# A nanobody against a bacterial UspA domain

An exposed β-strand offers backbone hydrogen bonds, but water can satisfy those too, so a binder must also fit the side chains around it. On this UspA domain-containing protein from Bacilli, the strand is flanked by helices that mix nonpolar patches with charged residues. No binding was measured; all structures and effects here come from structure prediction.

The target sequence: MKELTDFEVKIHRYNRILVAIDSDDFVSSKPAFEYACTTARLFDIPLGIVTVLETGDLNIFQTLSPDTLSDRRSEVAHLVDTYVEKAKAFGVLEVTPYLSEGKPGHVIVDTIIPEFKPDLVVVGSERKNNRSTIGSQAAHIVRYAPCSVIVVRN

The starting nanobody, numbered sequentially rather than by an antibody scheme: QVQLVESGGGLVQAGGSLRLSCTASGYTIIDSNLAWYRQAPGKERELVAAIDSGGSTNYADSVKGRFTISRDNTKNTVSLQMDSLKPEDTAVYYCNAKLRLGDSGIIWHFWGQGTQVTVSS

Predicted structure:
């Protein structure tokens, strides 16, 4: 393998990081968020923060309580504002927050990634019966994202 | 509650025309960036056309010259005129609105439920 023998390792780094946070599970989101902030500060690169409100699962409850979605949107917006504050306080200079609605994995792959253009997406693991697992939304991102993906386990 | 409701989809022969309409409720679209996306079976959702709050438009290469996005802030609607339709245009079409809200200027993406467009050969 002459090409491998003559090969030299060059710096390979990411230049735009998107972290997906779960509005309902700070504990699962924390390690992913901390990793993304650490990496963004270390390399002085832009950080995108996205959360997706799962409106498909909420539509049944909206028929019974139409104000529930409005209250939830306000709550999640405040949560996202708090994550932005924490990232900036940690020393991340450029932070772009996103909020969307739908199926999280699909929305992130189909809409948010093409808009923010990250070369790294950071997601958390799902907690199930005190075990860290890769949820269906994270699995979709891993399978279909056109860029590198890191799943940060609890 | 923010809702986006699409209408105007259906079955049309190749070469025909359709006009999609999306009406927003729960907010006014005047400050929104608005877009139409589409998704064919087994494919990723793709941007078709976008119009910003100032009226500037952007189109996917595959639809330039055939599709026209427009907005009517007084009727709280965004529309997509689709001319010279091709079988390749068959997809579910989604209305999308983007706003900057919150203390940190959160980019909020709101979606309609989608309307089917089928173009027969």
């Amino acid at each position: 393998m002459k090409e491998l023998t003559d090969f030299e390792v060059k710096i390979h780094r990411y230049n735009r990081i998107l972290v997906a946070i779960d509005s309902d599970d700070f504990v699962s989101s924390k390690p992913a968020f901390e990793y993304a902030c650490t990496t963004a500060r270390l390399f002085d690169i832009p950080l995108g923060i996205v959360t997706v409100l799962e409106t498909g699962d909420l539509n049944i409850f909206q028929t019974l309580s139409p104000d529930t979605l409005s209250d939830r949107r306000s709550e999640v917006a405040h949560l996202v504002d708090t994550y932005v504050e924490k990232a900036k306080a940690f020393g991340v200079l450029e932070v772009t927050p996103y909020l969307s609605e739908g199926k999280p994995g699909h929305v992130i792959v189909d809409t948010i990634i093409p808009e923010f253009k990250p070369d790294l997406v950071v997601v958390g693991s799902e907690r199930k019966n005190n075990r860290s697992t890769i949820g269906s939304q994270a699995a979709h991102i891993v399978r279909y994202a056109p860029c590198s993906v890191i799943v940060v386990r609890n | 509650q923010v809702q986006l409701v699409e209408s105007g989809g259906g079955l049309v022969q190749a070469g025909g025309s359709l006009r999609l309409s999306c009406t927003a409720s729960g907010y006014t679209i005047i400050d929104s960036n608005l877009a139409w996306y589409r998704q064919a079976p087994g494919k990723e959702r793709e941007l078709v056309a976008a119009i910003d709050s100032g009226g500037s438009t952007n189109y996917a290469d595959s639809v330039k010259g055939r599709f026209t996005i427009s907005r009517d802030n007084t009727k709280n609607t965004v529309s997509l005129q689709m001319d010279s339709l091709k079988p390749e245009d068959t997809a579910v079409y989604y209305c999308n609105a983007k706003l900057r809200l919150g203390d940190s200027g959160i980019i909020w993406h709101f979606w309609g439920q989608g309307t089917q467009v089928t173009v027969s050969s």

The nanobody's CDR3 runs along the target strand, with I107 and H109 pairing with the backbone of target P97 and L99. Nanobody I106 and W108 face the helix bearing target R73, A77 and V80, while nanobody K98 forms a salt bridge with target E115. Every mutation is in the nanobody, and each mutant is made from the best design so far, the working design.

## The CDR3 strand and its supporting loops

Binding-wise, the H109F mutant is predicted to be improved. The histidine packs on target S100 and T111 and hydrogen-bonds to E115. Phenylalanine gives up that bond and, in this model, the backbone bonds to target L99 and S100, but lies against Y98, T111, I112 and E115. I infer that this largely nonpolar patch prefers a hydrophobic ring. H109F enters the working design.

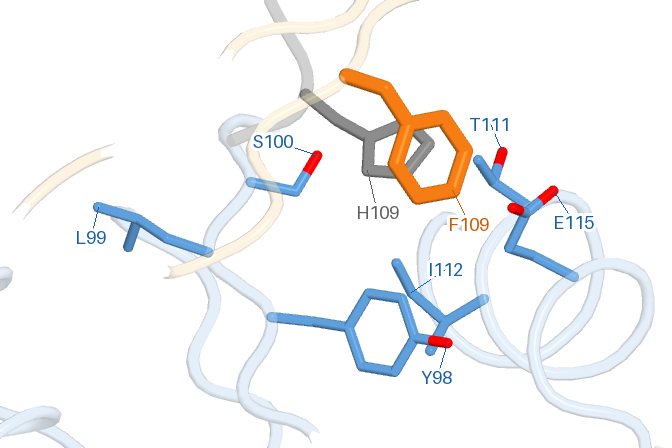
H109F near target Y98, T111, I112 and E115, with the old side chain gray, the new one orange and target residues blue. Here and below, any dashes link polar atoms that lie close in one sampled model; the description keeps to bonds found in a majority of the models.

With I107T+F109D, the predicted hold on the target is far looser. The mutant has no reliable pose. I107 had packed on target Y98 and F109 on the patch beside it, so both mutations put polar groups at nonpolar contacts, and the aspartate would lie near target E115. Either could be responsible.

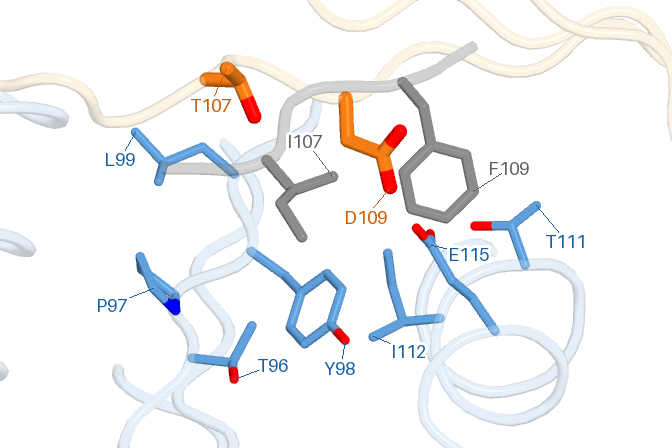
I107T+F109D with target P97, Y98, L99, T111, I112 and E115.

L101P against the working design: a large predicted advantage to the working design. The leucine only grazes target L99, yet the mutant cannot be placed with confidence. Proline restricts the backbone and removes an amide hydrogen, so it may disturb the shape of CDR3.

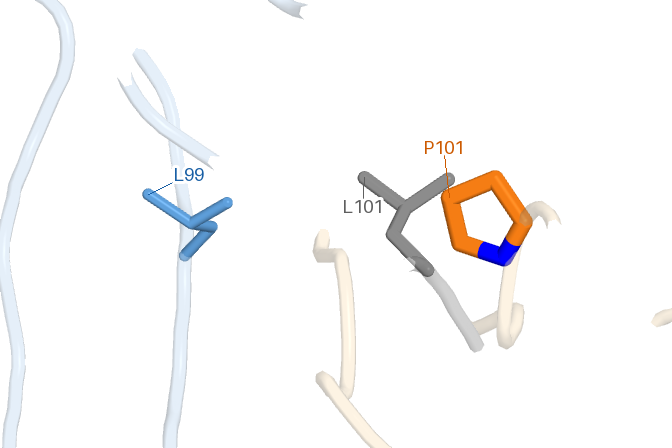
L101P beside target L99.

Modelled binding of G26W+I107Y is severely impaired. No convincing complex emerges. G26, in CDR1, had made a backbone hydrogen bond to target R73, and I107 had sat on the paired strand against target Y98. Either large ring could crowd its site, and the two effects cannot be separated.

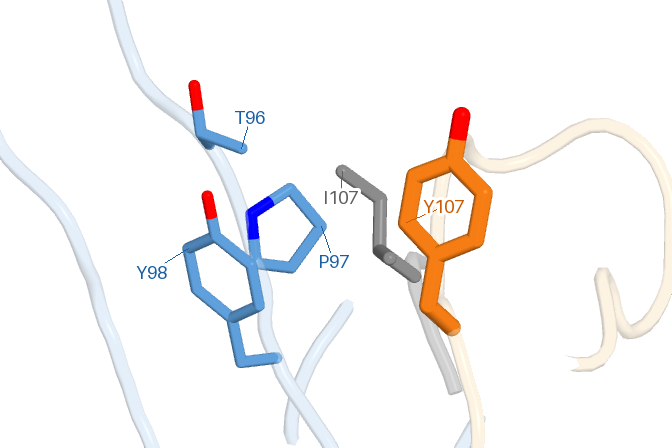
I107Y with target T96, P97 and Y98.

For L101K, the expected hold is looser. The lysine makes no lasting target contact in place of leucine's light touch on L99. Elsewhere, nanobody F109 gains a backbone bond to target S100, and nanobody V2 loses one to target E101. Taken with the proline result, this suggests that leucine helps support the loop.

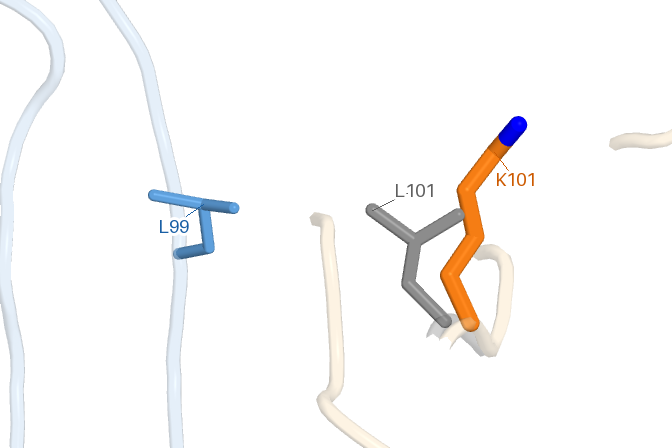
L101K beside target L99.

## The CDR3 turn and the helix beside it

Comparing G105K with the working design, the prediction favors the working design. Lysine, like glycine, only brushes target P97. The pose shifts, bringing nanobody E44 near the like-charged target D110 and costing nanobody D103 its backbone bond to target D81, although F109 regains its pairing with target L99. The long side chain seems to bring no useful contact of its own.

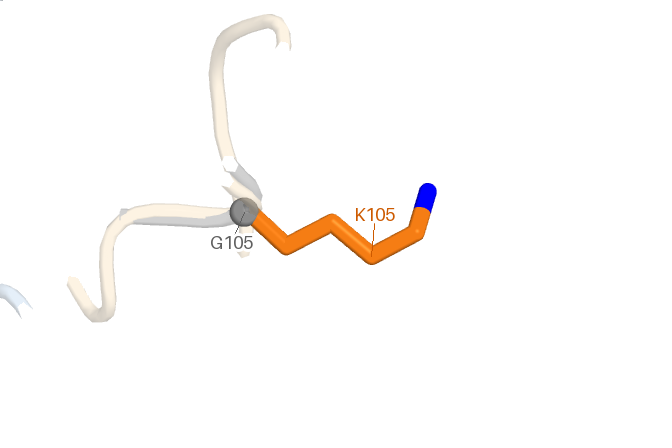
G105K, with no target residue near enough to draw.

In predicted binding, N33T+G105P is improved. Position 33 has no steady target contact before or after, whereas proline packs on target P97, which glycine hardly reached. The pose shifts: nanobody Q1 and V2 hydrogen-bond to target R73, and nanobody D103 loses both its backbone bond to target D81 and its unfavorable closeness to that carboxylate. Proline may also stiffen the turn, but neither mutation is tested alone. Both are carried forward.

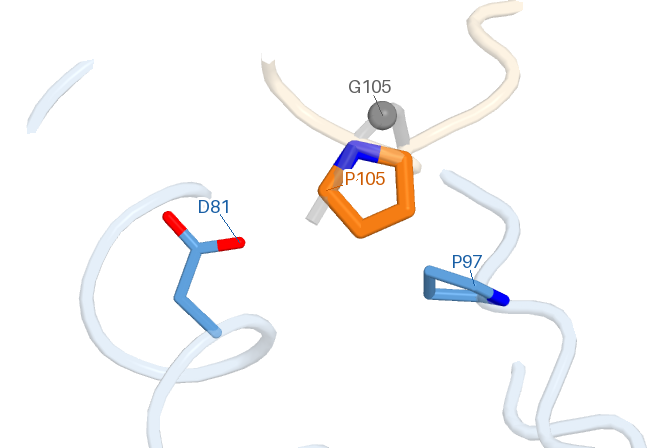
G105P with target D81 and P97.

The I106H mutation loosens the modelled hold. Isoleucine packs among target A77, V80, P97 and L99, between helix and strand. Histidine adds hydrogen bonds to target D81 and the A77 backbone but loses V80. The new bonds apparently do not repay the loss of a good aliphatic fit.

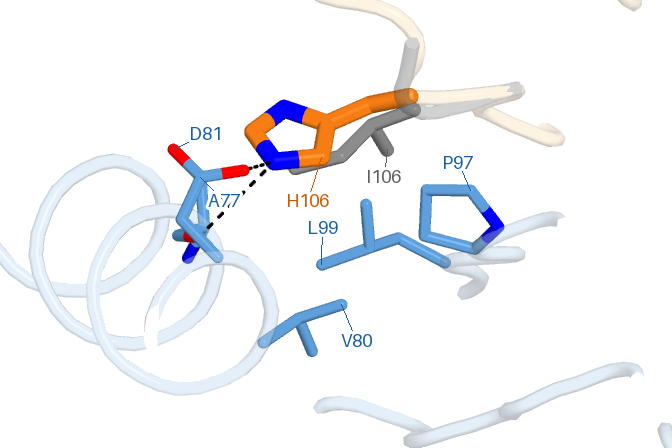
I106H among target A77, V80, D81, P97 and L99.

I106W+W108F against the working design: the computed advantage lies heavily with the working design. The mutant finds no dependable pose. It enlarges the side chain in the pocket between helix and strand while shrinking the ring that covered target R73 and L99, so this pair alone cannot tell us which matters.

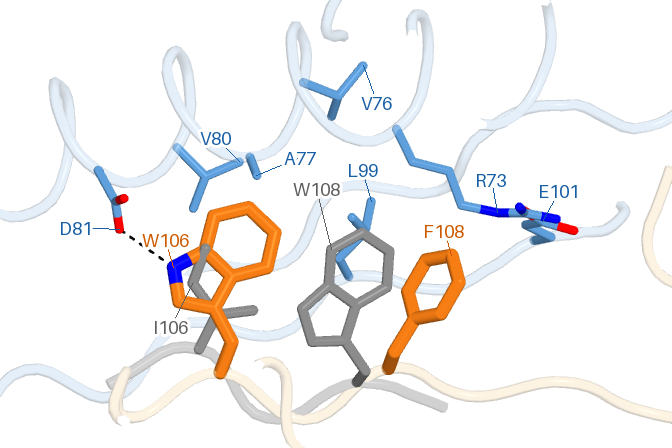
I106W+W108F with target R73, A77, V80, D81 and L99.

By itself, I106W is predicted to impair binding greatly. Again the complex is uncertain, so this mutation suffices to explain the previous result, without clearing W108F. An indole is probably too bulky for the space isoleucine fills against target A77 and V80.

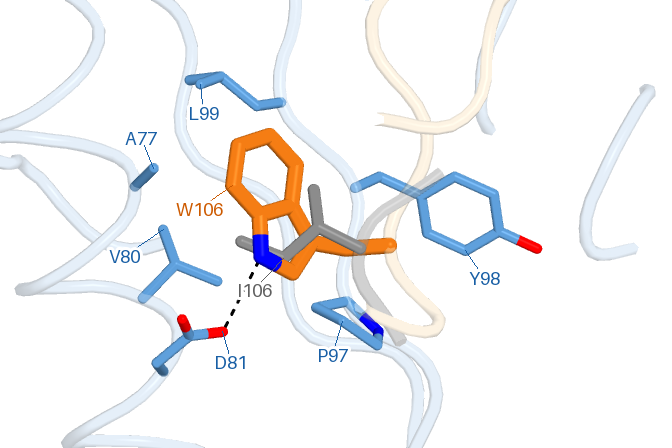
I106W among target A77, V80, D81, P97, Y98 and L99.

With S104I, the expected hold is much looser. Serine at this stage just touches target D81, and isoleucine only skims D81 and V84. Nanobody P105 no longer packs on target P97, nor nanobody Q113 on target N59. A branched hydrophobic residue may distort a turn that suits a small polar one.

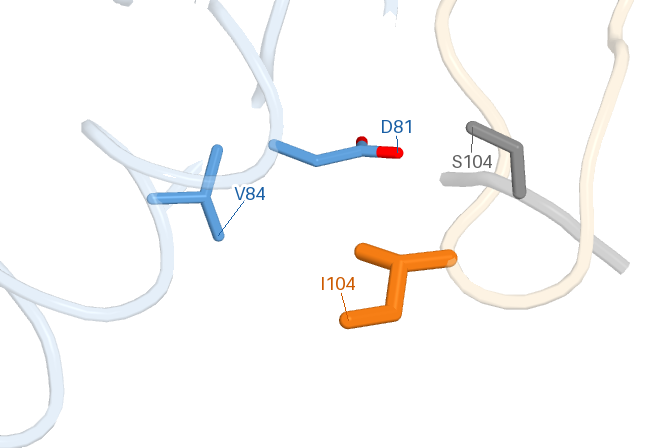
S104I near target D81 and V84.

## CDR1 and the length of the CDR3 strand

Set against the working design, S32A has the predicted advantage. Neither serine nor alanine at this CDR1 position makes a steady contact with the target, so the interface does not explain the gain. An effect on the nanobody's own conformation is possible. S32A joins the working design.

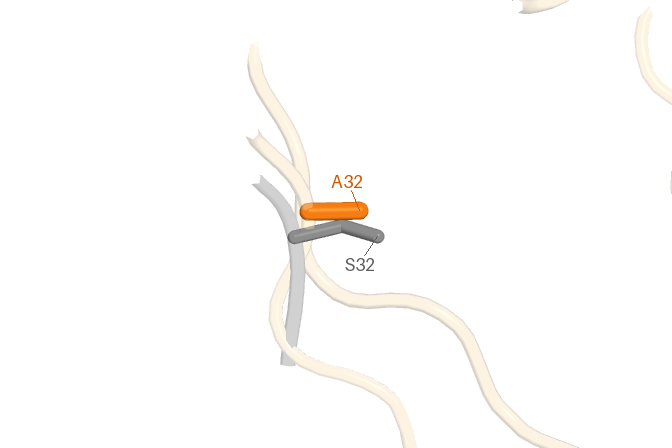
S32A, with no target residue close enough to show.

Binding-wise, I107L is computed to be strongly impaired. Leucine keeps the backbone bonds to target P97 and L99 and the packing on Y98, and even reaches E115, while nanobody Y37 now meets target T111. These contacts do not account for the loss. Isoleucine's particular combination of hydrophobicity and strand-favoring β-branching may matter, since leucine, threonine and tyrosine each lack some part of it.

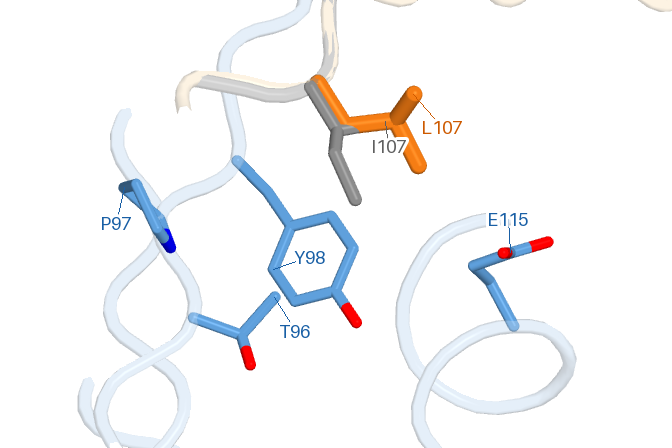
I107L with target T96, P97, Y98 and E115.

For P105E+W108F, the predicted hold is far looser. Glutamate scarcely touches target P97, where proline had packed. Phenylalanine keeps tryptophan's contacts with target A77 and L99 but loses R73, and nanobody Q1 loses its hydrogen bonds to target S70 and R73. The broad indole may help position the arginine, though the loss of proline could equally be the cause.

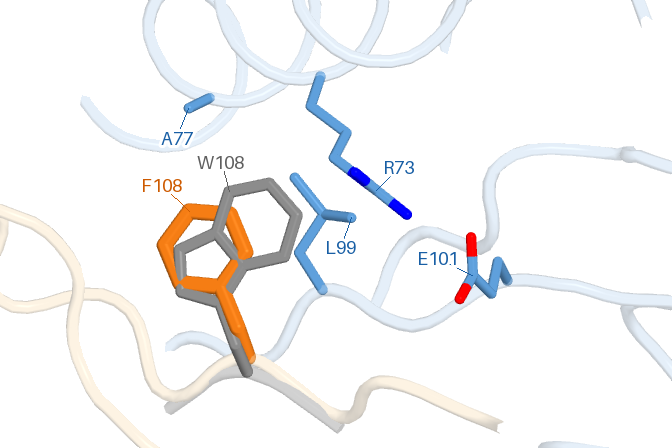
W108F with target R73, A77, L99 and E101.

S104D+F109N against the working design: the model favors the working design by a wide margin. No trustworthy pose remains. S104 now hydrogen-bonds to target D81, so aspartate would set one carboxylate against another. Asparagine would replace the ring covering target Y98, T111 and I112 with a small amide. Both are plausible liabilities, and neither is isolated.

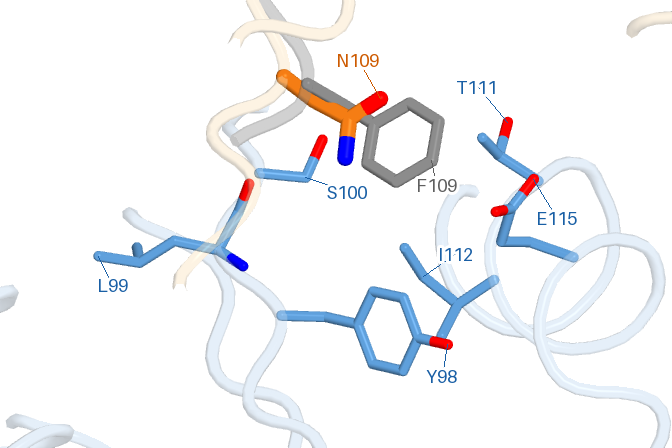
F109N, laid onto the earlier design's pose, with target Y98, L99, S100, T111, I112 and E115.

The F110Q mutant is predicted to bind far more weakly. Phenylalanine packs on target R73, and with glutamine the complex cannot be modelled confidently. An aromatic face is a good partner for arginine, and a flexible amide is presumably a poor substitute.

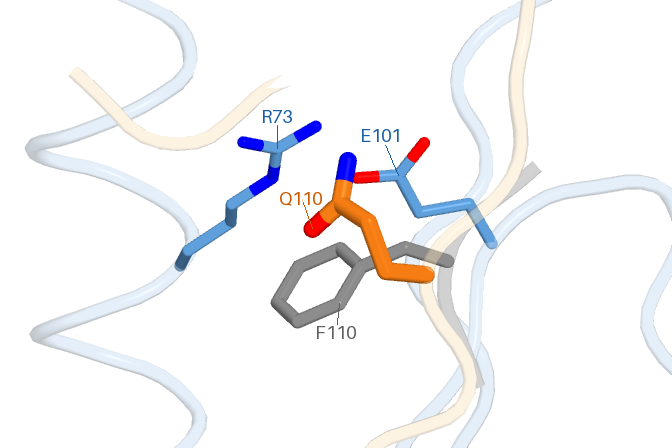
F110Q near target R73 and E101.

## The assembled interface

The best design is S32A+N33T+G105P+H109F, with a confidently modelled interface and predicted binding far better than that of the starting nanobody.

Its sequence: QVQLVESGGGLVQAGGSLRLSCTASGYTIIDATLAWYRQAPGKERELVAAIDSGGSTNYADSVKGRFTISRDNTKNTVSLQMDSLKPEDTAVYYCNAKLRLGDSPIIWFFWGQGTQVTVSS

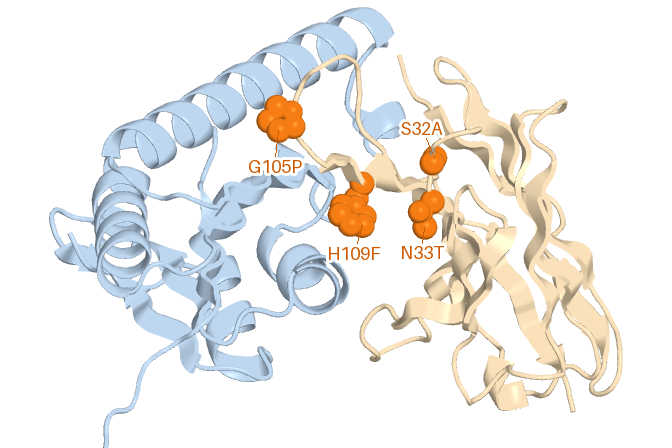
The final complex, with the target pale blue, the nanobody pale orange and the side chains that differ from the start as orange spheres.

The predictions favor a CDR3 that pairs with the backbone of target P97 and L99 and covers the nonpolar surface on both sides. Nanobody position 106 wants a compact aliphatic side chain against target A77 and V80, and 107 prefers isoleucine even over leucine. Phenylalanine suits 109, over target Y98, T111 and I112, and also 110, against target R73. Tryptophan is the safer choice at 108, although it was only replaced alongside other mutations. Around this core, nanobody K98 pairs with target E115, and the nanobody's N-terminus bonds to target S70 and R73.

In the supporting loops, the models favor leucine at 101, serine at 104, alanine at 32, and proline at 105 together with threonine at 33. They argue against extra bulk at 104 or 106, lysine at 101 or 105, proline at 101 and, less certainly, carboxylates near target D81 or E115. Above all, they discourage trading well-fitted hydrophobic packing for polar side chains, even ones that add hydrogen bonds.